The target was the pre-mRNA-splicing helicase BRR2 from the Fusarium incarnatum-equiseti species complex, possibly a single domain of it. The starting design was an antibody Fv for which no reliable placement on the target emerged. All structures and binding effects here were predicted by computer, and none was measured.

Target sequence: MEDITYRPRTAATRAIFDSIITIVANNLGDVPHEVVCSTADAVLEYLKDDNIKGLDKKREVDDILGVTLRPKQWNGLVALGKKITDYGAQDDDENNSTA

Starting design: VH: DVQLKQSGSSLVQPSQSLSVTCTVSGFTSTKYEVHWVRQSPGKGLEWLGVIDFNGNTDYNAAFISRLSITKDNSKSQVFFKMNSLQARDTAIYYCARNYGGPYPIRGMYYWGQGTSVTVSS VL: DIQVTQTPSSLSASLGGKVTITCKTSQDVSKFLAWYQHKPGKGPRLLIHYTSILGPGIPSRFSGSGSGRDYSFSISNLEPEDIATYYCLQDLDAATFGGGTKLEIK

This is the structural model for those sequences.
Amino acid sequence: MEDITYRPRTAATRAIFDSIITIVANNLGDVPHEVVCSTADAVLEYLKDDNIKGLDKKREVDDILGVTLRPKQWNGLVALGKKITDYGAQDDDENNSTA
Amino acid sequence: DVQLKQSGSSLVQPSQSLSVTCTVSGFTSTKYEVHWVRQSPGKGLEWLGVIDFNGNTDYNAAFISRLSITKDNSKSQVFFKMNSLQARDTAIYYCARNYGGPYPIRGMYYWGQGTSVTVSS
Amino acid sequence: DIQVTQTPSSLSASLGGKVTITCKTSQDVSKFLAWYQHKPGKGPRLLIHYTSILGPGIPSRFSGSGSGRDYSFSISNLEPEDIATYYCLQDLDAATFGGGTKLEIK
């Protein structure tokens, strides 16, 4: 099975992704850091998907996290996903990981 | 079915603390959050705070200096403590939980029976 | 915290009629606004969440709309069971109830 793993290429996109990791960590609780990072990758994938909208998108992210995100956290994640898309379009297109 | 049962003090002296325990029972497929709300004759409903499944809290700014919400997931219990009560804090205090089911329902869906709290003047 | 102004504070209406209640928030709440019914001696009841989505088992004569800072709630075909106090709630950031609207039916 092949996964697309986000690898930030700039200080700005790294800081944005670290913010996503922090929100995910706070909602997963006490799990290994590797699980937090892979979960953050999956969350970012849904945040960037323009074909899923509104509460349906939130439900998919809630399912990945295993909790119901409070709306403020959800709006924060949405904003971070938009920021990382705006800053890191080249990072997303330059996938160095083996498929 | 989900049930919330409240226990704790109901008659409080001025300047004392209120402690209420909310015990959540029934079948649930998701992790849930618990809110606290009070109803007073003069102000209607007031939201007091919330604790999520992982222990993260958020509070009404007017109460944050004297309110603490904690929990024990192993017992499915949430603990509400409010300090420095005065006569104006006389109210019915509720715990409430989100739906947490497969449908995308937001809001406080399941409610405890209420704890009537009187602060003598 | 986000301020919520609910109007009117009371209403009187006839059976079979329609009423509308409004809530204005101090900032955009991204449609995270709900409506609750509260009757004496009972806990509150969720009617509408996310601006316009009916709660389970809630009749379609209840409706909600709005966006940004301005939200409305309506009850059509009023029935005697609708005598209650109604509250909006924003839950985008913390949560804030509106001041309530007491509904009487003559």
């Amino acid at each position: 099975m092949e996964d697309i793993t986000y690898r930030p290429r700039t200080a700005a996109t790294r800081a944005i992704f670290d913010s996503i990791i922090t929100i995910v960590a706070n909602n997963l609780g006490d799990v290994p850091h590797e699980v937090v990072c892979s979960t953050a990758d999956a969350v970012l994938e849904y945040l960037k998907d323009d074909n899923i909208k509104g509460l349906d998108k939130k439900r998919e992210v809630d399912d990945i996290l295993g909790v119901t995100l409070r709306p403020k956290q959800w709006n924060g994640l949405v904003a971070l996903g938009k920021k990382i898309t705006d800053y890191g379009a080249q990072d997303d297109d330059e996938n160095n990981s083996t498929a | 079915d989900v049930q919330l049962k409240q226990s704790g003090s109901s008659l409080v002296q001025p300047s004392q603390s209120l402690s209420v325990t909310c015990t959540v029972s029934g079948f649930t497929s998701t992790k849930y959050e618990v809110h606290w709300v009070r109803q007073s004759p003069g102000k209607g409903l007031e939201w007091l705070g919330v604790i999520d499944f992982n222990g993260n809290t958020d509070y009404n700014a007017a109460f944050i200096s004297r309110l603490s919400i904690t929990k024990d997931n192993s017992k499915s219990q949430v603990f509400f403590k409010m300090n420095s009560l005065q006569a104006r804090d006389t109210a019915i205090y509720y715990c409430a939980r989100n739906y947490g089911g497969p449908y995308p329902i937001r809001g406080m869906y399941y409610w405890g029976q209420g704890t009537s709290v009187t602060v003598s003047s | 915290d986000i301020q919520v102004t609910q109007t009117p504070s009371s209403l009187s209406a006839s059976l079979g009629g329609k009423v509308t209640i409004t809530c204005k928030t101090s900032q955009d709440v991204s449609k995270f606004l709900a409506w609750y019914q509260h009757k004496p001696g009972k806990g509150p009841r969720l009617l509408i969440h996310y601006t316009s989505i009916l709660g389970p088992g809630i009749p379609s004569r209840f409706s909600g709309s709005g966006s940004g800072r301005d939200y409305s709630f309506s009850i059509s075909n009023l029935e005697p069971e609708d005598i209650a106090t109604y509250y909006c709630l924003q839950d985008l950031d913390a949560a804030t109830f509106g001041g309530g609207t007491k509904l009487e039916i003559k």

H: and L: mark the antibody's heavy and light chains, and residues without a prefix belong to the target. Numbering runs sequentially along each chain.

## Round 1

The edits were H:N54->R in CDR-H2 and L:D93->Q in CDR-L3. Neither old residue had contacts that could be assigned. The variant ranked lower than the starting design, which remained the current lead. Making the binder more positive left it without a settled pose, so contacts offered no explanation.

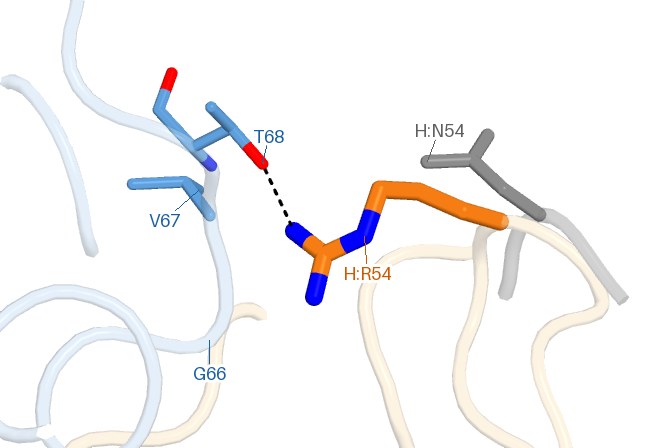
H:N54->R near target G66, V67 and T68, with the old binder laid onto the new pose (old side chain gray, new one orange, target residues blue). Dashes in these pictures mark polar contacts in a single prediction; the description keeps to bonds found in a majority of the models.

## Round 2

H:Y99->G in CDR-H3 was paired with L:F32->W in CDR-L1, again with no known contacts beforehand. Predicted binding was improved, and this variant became the current lead.

A defined pose appeared. L:W32 lay against L55, K58 and P71 and hydrogen-bonded to N75, while H:G99 made no consistent contact. Tryptophan offers a broader face than phenylalanine and adds a ring NH, which plausibly suited this junction of two helices. Removing the tyrosine may also have given CDR-H3 room, and the two effects were not separated.

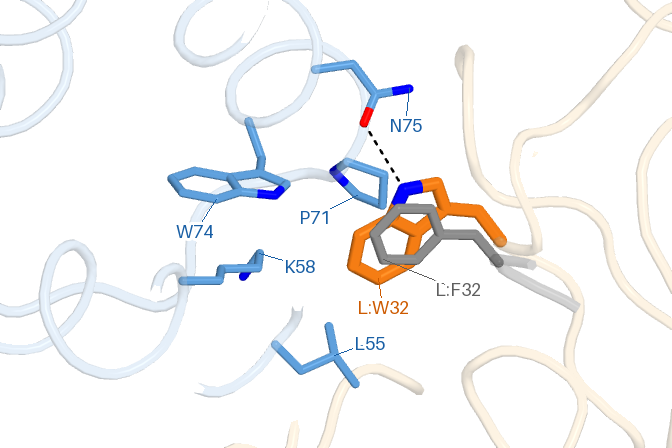
L:F32->W with target L55, K58, P71, W74 and N75.

## Round 3

L:Y50->N changed a CDR-L2 tyrosine that rested on L55. L:L92->I changed a CDR-L3 leucine that lay against P71 and N75 and shared a backbone hydrogen bond with K72. The pair came out behind in the prediction and was dropped. The pose became uncertain, perhaps because a small polar amide covers L55 less well than an aromatic ring.

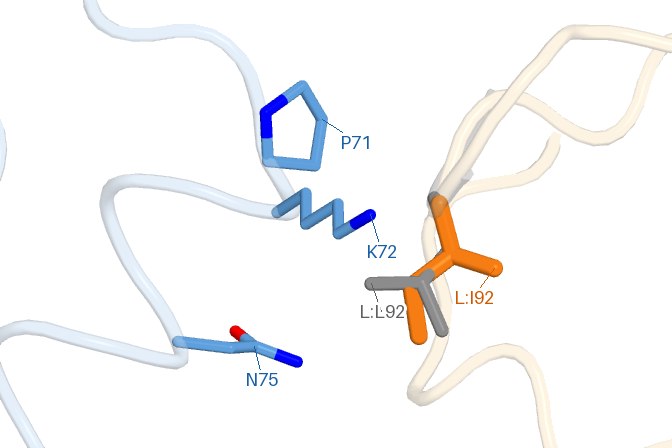
L:L92->I near target P71, K72 and N75, with the variant laid onto the earlier design's pose.

## Round 4

H:E33->D shortened a CDR-H1 acid that grazed T68 and R70, and H:N56->D put a charge on a CDR-H2 residue at the edge of N26. The result was inferior by the score, with no dependable pose. Aspartate may have been too short to reach toward R70, or the added charge may have been unwelcome near N26.

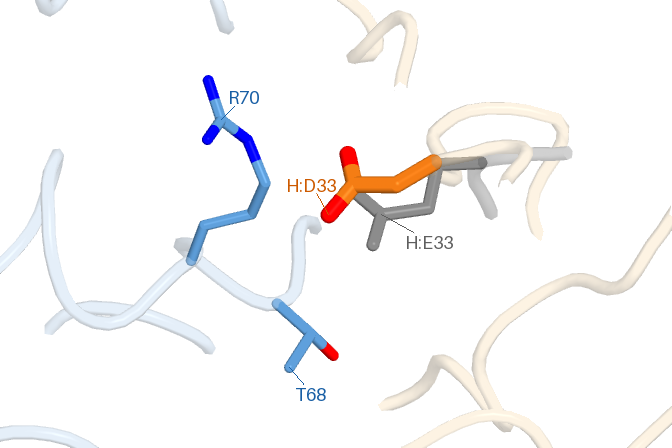
H:E33->D with target T68 and R70.

## Round 5

H:E33->W came with H:P102->N in CDR-H3. The glutamate had lightly touched T68 and R70, and the proline had just reached R59. Predicted binding was reduced, and the current lead stayed. The variant could not be placed reliably. Losing the acid near R70 and loosening a proline-stiffened loop were both plausible costs.

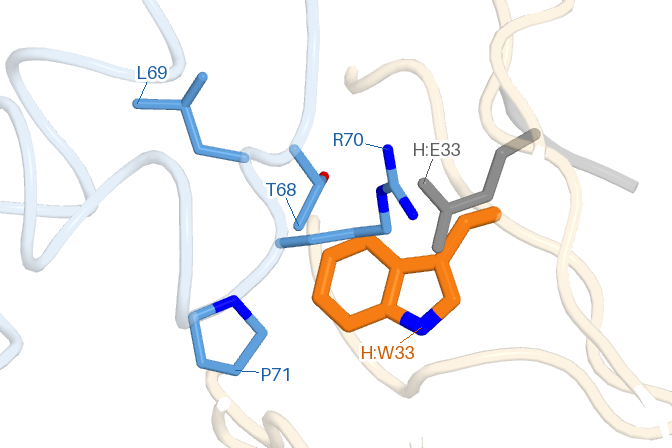
H:E33->W with target T68, L69, R70 and P71.

## Round 6

H:P102->L and L:A94->G, the latter in CDR-L3, altered residues in marginal contact with R59 and R70, respectively. Predicted binding was essentially unchanged, and neither edit was kept. H:L102 still only brushed R59, and L:G94 had no lasting contact. Both original side chains seemed to contribute little, and proline's rigidity was apparently not essential at H:102.

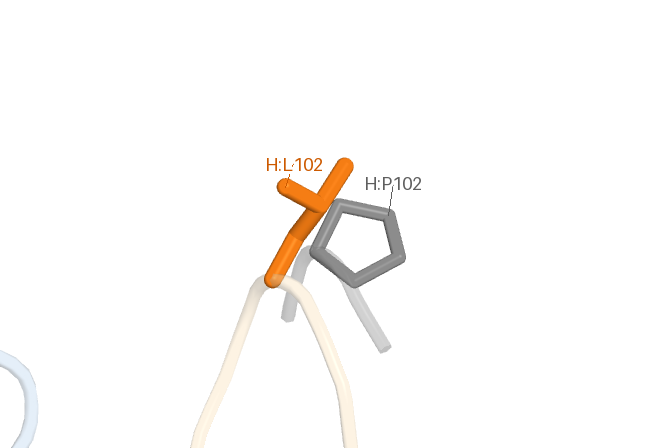
H:P102->L, with no target residue close enough to be drawn.

## Round 7

H:N56->D, on the fringe of N26, was combined with L:L92->Y, where leucine met P71 and N75 and bonded through its backbone to K72. This variant ranked lower and lacked a clear pose. Tyrosine may have crowded the start of that helix, although the aspartate was an equally possible cause.

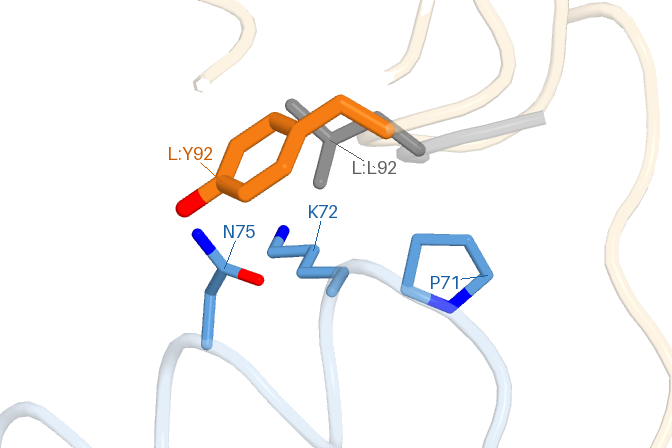
L:L92->Y with target P71, K72 and N75.

## Round 8

H:E33->A trimmed the acid that skimmed T68 and R70. H:N54->H replaced an asparagine hydrogen-bonded to the backbone of N26 and N27. The variant came out far behind in the prediction, with its placement unresolved. Alanine cannot attract R70, and a histidine ring may not reproduce the amide's bonding geometry, so two polar interactions may have gone at once.

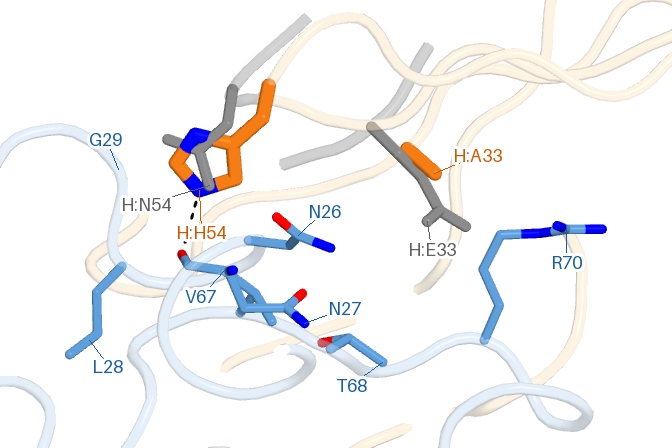
H:N54->H and H:E33->A with target N26, N27, L28, G29, V67, T68 and R70.

## Round 9

The edits were H:N54->L, at the residue bonded to the N26 and N27 backbone, and L:A94->M, at the slight contact with R70. The variant ranked about level with the current lead and was not adopted.

The pose, however, was different. H:L54 sat against T13, I84 and Y87, and L:M94 grazed R9. Leucine's side chain cannot hydrogen-bond and may have favored a more hydrophobic patch. The similar rank therefore did not show that the original site tolerated these edits.

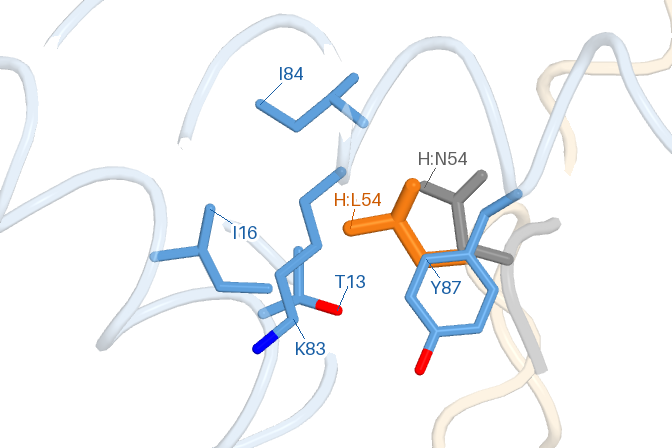
H:N54->L near target T13, I16, K83, I84 and Y87, with the old binder laid onto the new pose.

## Round 10

H:R106->K changed a CDR-H3 arginine that ran loosely along T68, L69, R70 and P71, while L:Y50->H changed the ring resting on L55. Predicted binding was reduced, and no firm pose remained. Lysine preserved the charge, so suspicion fell somewhat more on histidine, a smaller and more polar cover for L55.

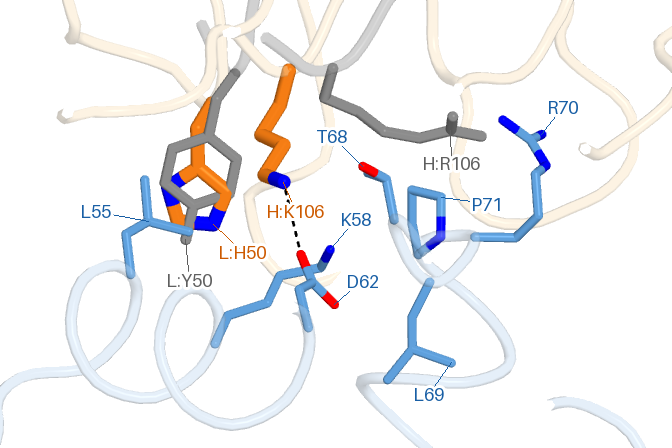
H:R106->K and L:Y50->H with target L55, K58, D62, T68, L69, R70 and P71.

## Round 11

H:P104->M replaced a CDR-H3 proline pressed against R59, and L:A94->I enlarged the alanine just touching R70. The design was inferior by the score and had no trustworthy placement. Flexible methionine may have lost the proline's compact fit, or branched isoleucine may have disturbed CDR-L3.

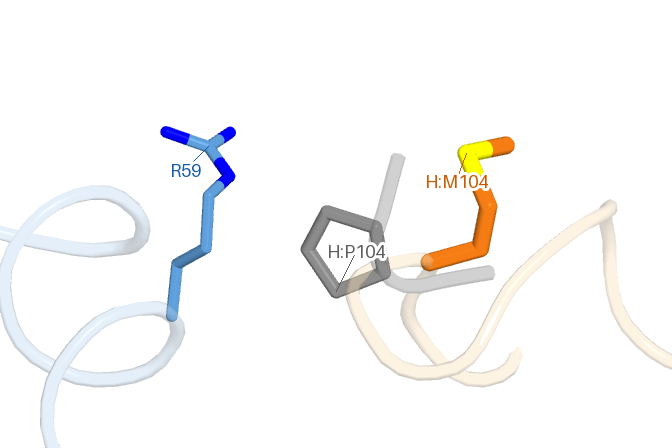
H:P104->M with target R59.

## Round 12

H:K31->R altered a CDR-H1 lysine lying on G66 and V67. L:L92->R altered the leucine beside P71 and N75, whose backbone bonded to K72. The variant ranked lower, and its pose was indeterminate. A new positive charge near R70 and K72 could have been repelled, though the bulkier group at H:31 may also have mattered.

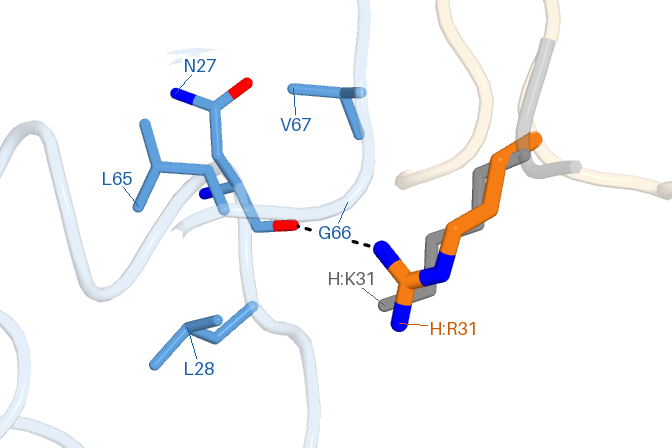
H:K31->R with target N27, L28, L65, G66 and V67.

## Round 13

H:N54->T was made with L:Y50->V. The asparagine had bonded to the backbone of N26 and N27, and the tyrosine had covered L55. Predicted binding was greatly reduced. No convincing pose was found, possibly because both short, branched replacements fell short of their partners, weakening two separate parts of the interface.

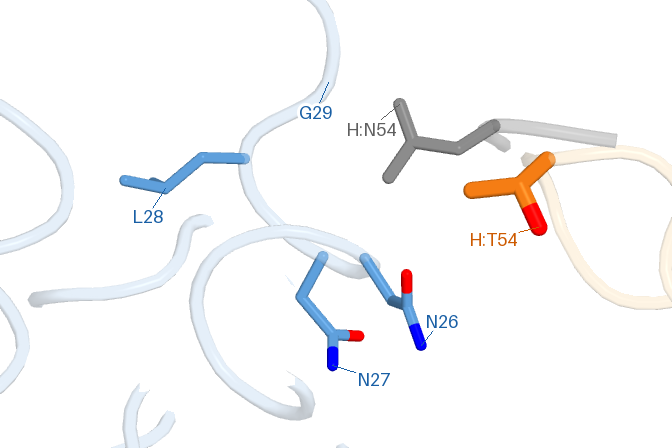
H:N54->T with target N26, N27, L28 and G29.

## Round 14

H:N56->D and L:A94->I were tried together, at positions that had only glanced N26 and R70. This combination came out far behind in the prediction, without a stable placement. Such faint contacts did not explain so large a drop. Each edit had already appeared in a lower-ranked pair, but neither was tested alone.

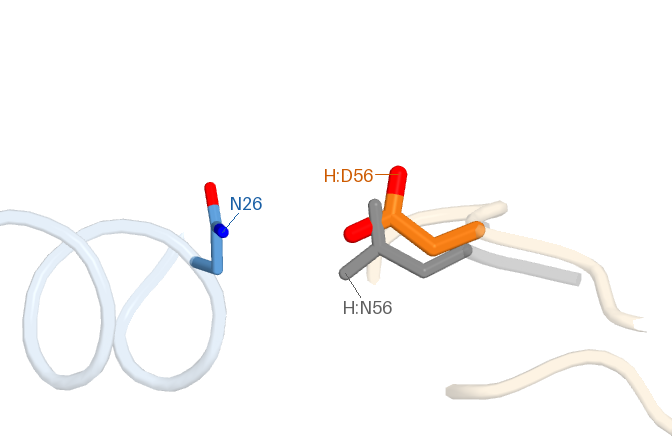
H:N56->D near target N26, with the variant laid onto the earlier design's pose.

## Round 15

H:R106->Y replaced the arginine that skirted T68 through P71. L:L92->I replaced the leucine that contacted P71 and N75 and bonded to the K72 backbone. The variant was superior by the score and became the current lead.

H:Y106 settled against L55, K58 and T68. L:I92 kept the backbone bond but gave up leucine's packing. Elsewhere, H:K31 no longer lay on G66, and L:W32 lost its bond to N75. The likeliest gain came from putting a neutral ring in place of a positive charge amid K58, R59 and R70. The acceptance of L:I92 here also pointed toward L:Y50->N as the problem in round 3.

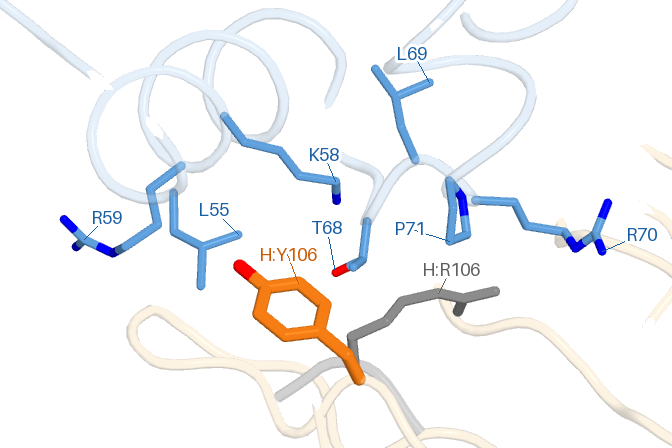
H:R106->Y with target L55, K58, R59, T68, L69, R70 and P71.

## Round 16

H:D52->E lengthened a CDR-H2 acid that only just reached Q73, and L:I92->N changed the residue bonded by its backbone to K72. The pair ranked higher and was carried forward.

H:E52 lay against R70 and Q73 and formed a salt bridge with R70, while L:N92 hydrogen-bonded to N75. H:K31 gained a bond to the L28 backbone, although packing was lost between H:Y106 and K58 and between L:D93 and K72. Glutamate's extra methylene probably brought its charge within reach of R70, and the amide gave N75 a polar partner. Either or both could have driven the gain.

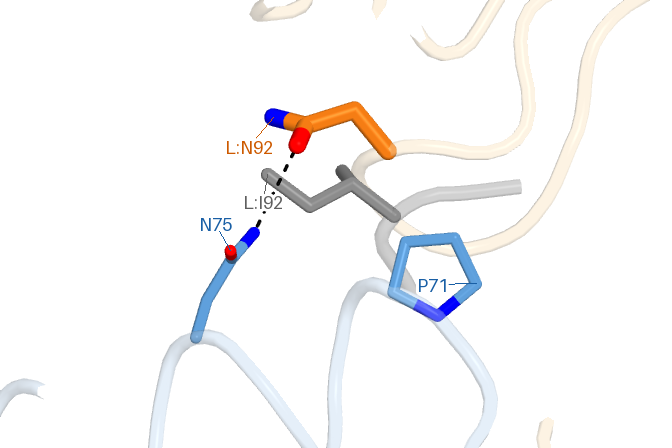
L:I92->N with target P71 and N75.

## Round 17

Both edits fell in CDR-H3: H:N98->I, where asparagine grazed T68, and H:Y106->V, where tyrosine lay on L55 and T68. The variant came out ahead in the prediction and became the current lead.

H:I98 now fitted against T68, and H:V106 retained L55. CDR-H1 rearranged its contacts too. H:T30 met G66 and hydrogen-bonded to D63, while H:K31 gained a backbone bond with T68 and lost its packing on V67 and its bonds to the N27 and L28 backbone. Two compact hydrophobic side chains may have shared this surface better than one large ring, allowing CDR-H1 to seat along the target loop.

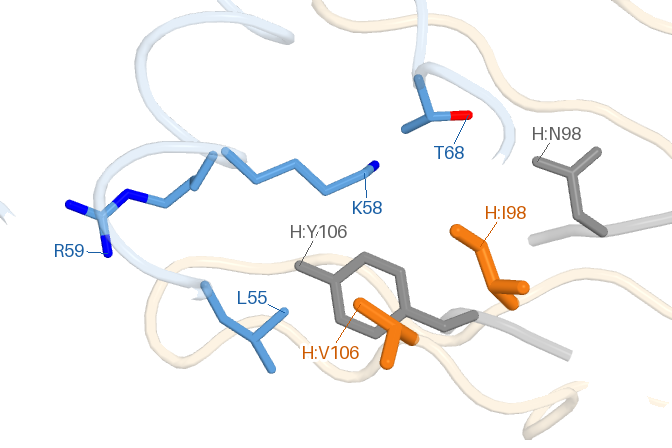
H:Y106->V and H:N98->I with target L55, K58, R59 and T68.

## The final design

The round 17 design was the best overall, ranking far higher than the start with a confidently predicted interface. Its net edits were H:D52->E, H:N98->I, H:Y99->G, H:R106->V, L:F32->W and L:L92->N.

Final sequence: VH: DVQLKQSGSSLVQPSQSLSVTCTVSGFTSTKYEVHWVRQSPGKGLEWLGVIEFNGNTDYNAAFISRLSITKDNSKSQVFFKMNSLQARDTAIYYCARIGGGPYPIVGMYYWGQGTSVTVSS VL: DIQVTQTPSSLSASLGGKVTITCKTSQDVSKWLAWYQHKPGKGPRLLIHYTSILGPGIPSRFSGSGSGRDYSFSISNLEPEDIATYYCLQDNDAATFGGGTKLEIK

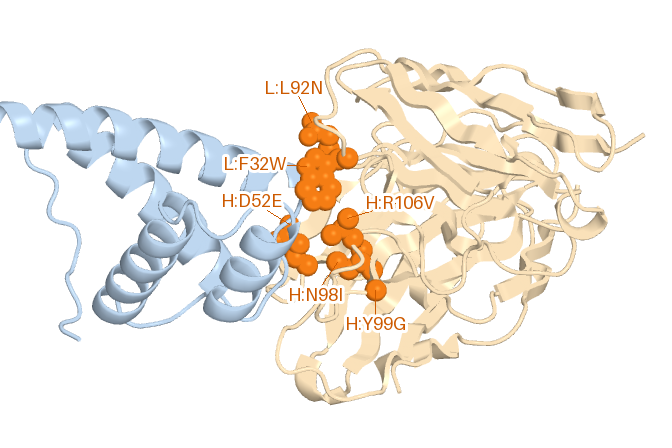
The final complex, with the target pale blue, the binder pale orange and side chains that differ from the start as orange spheres.

## What the target wanted

The predictions favored nonpolar cover for helical L55, supplied by L:W32, L:Y50, H:P104 and H:V106. L:W32 also spanned K58 and P71 and bonded to N75, while H:P104 and the H:P102 backbone engaged R59.

Along the G66 to R70 loop, they favored backbone pairing and close packing. H:K31 bonded backbone to backbone with G66 and T68, H:F53 covered V67, and H:Y32 and H:I98 met T68. The exposed positive charges suited acids: H:E33 formed the final salt bridge to R70, with H:E52 packed alongside, and L:D93 paired with K72. Small polar side chains served the edges, with H:T30 bonding to D63, H:N54 to the N26 backbone and L:N92 to N75.

Because edits always came in pairs, the cautions were provisional. The predictions disfavored replacing H:E33 or H:N54, shrinking L:Y50, adding an acid at H:56, and placing tyrosine or arginine at L:92 or isoleucine at L:94. At H:106, next to the target's basic residues, they favored a neutral, hydrophobic side chain over a positive one.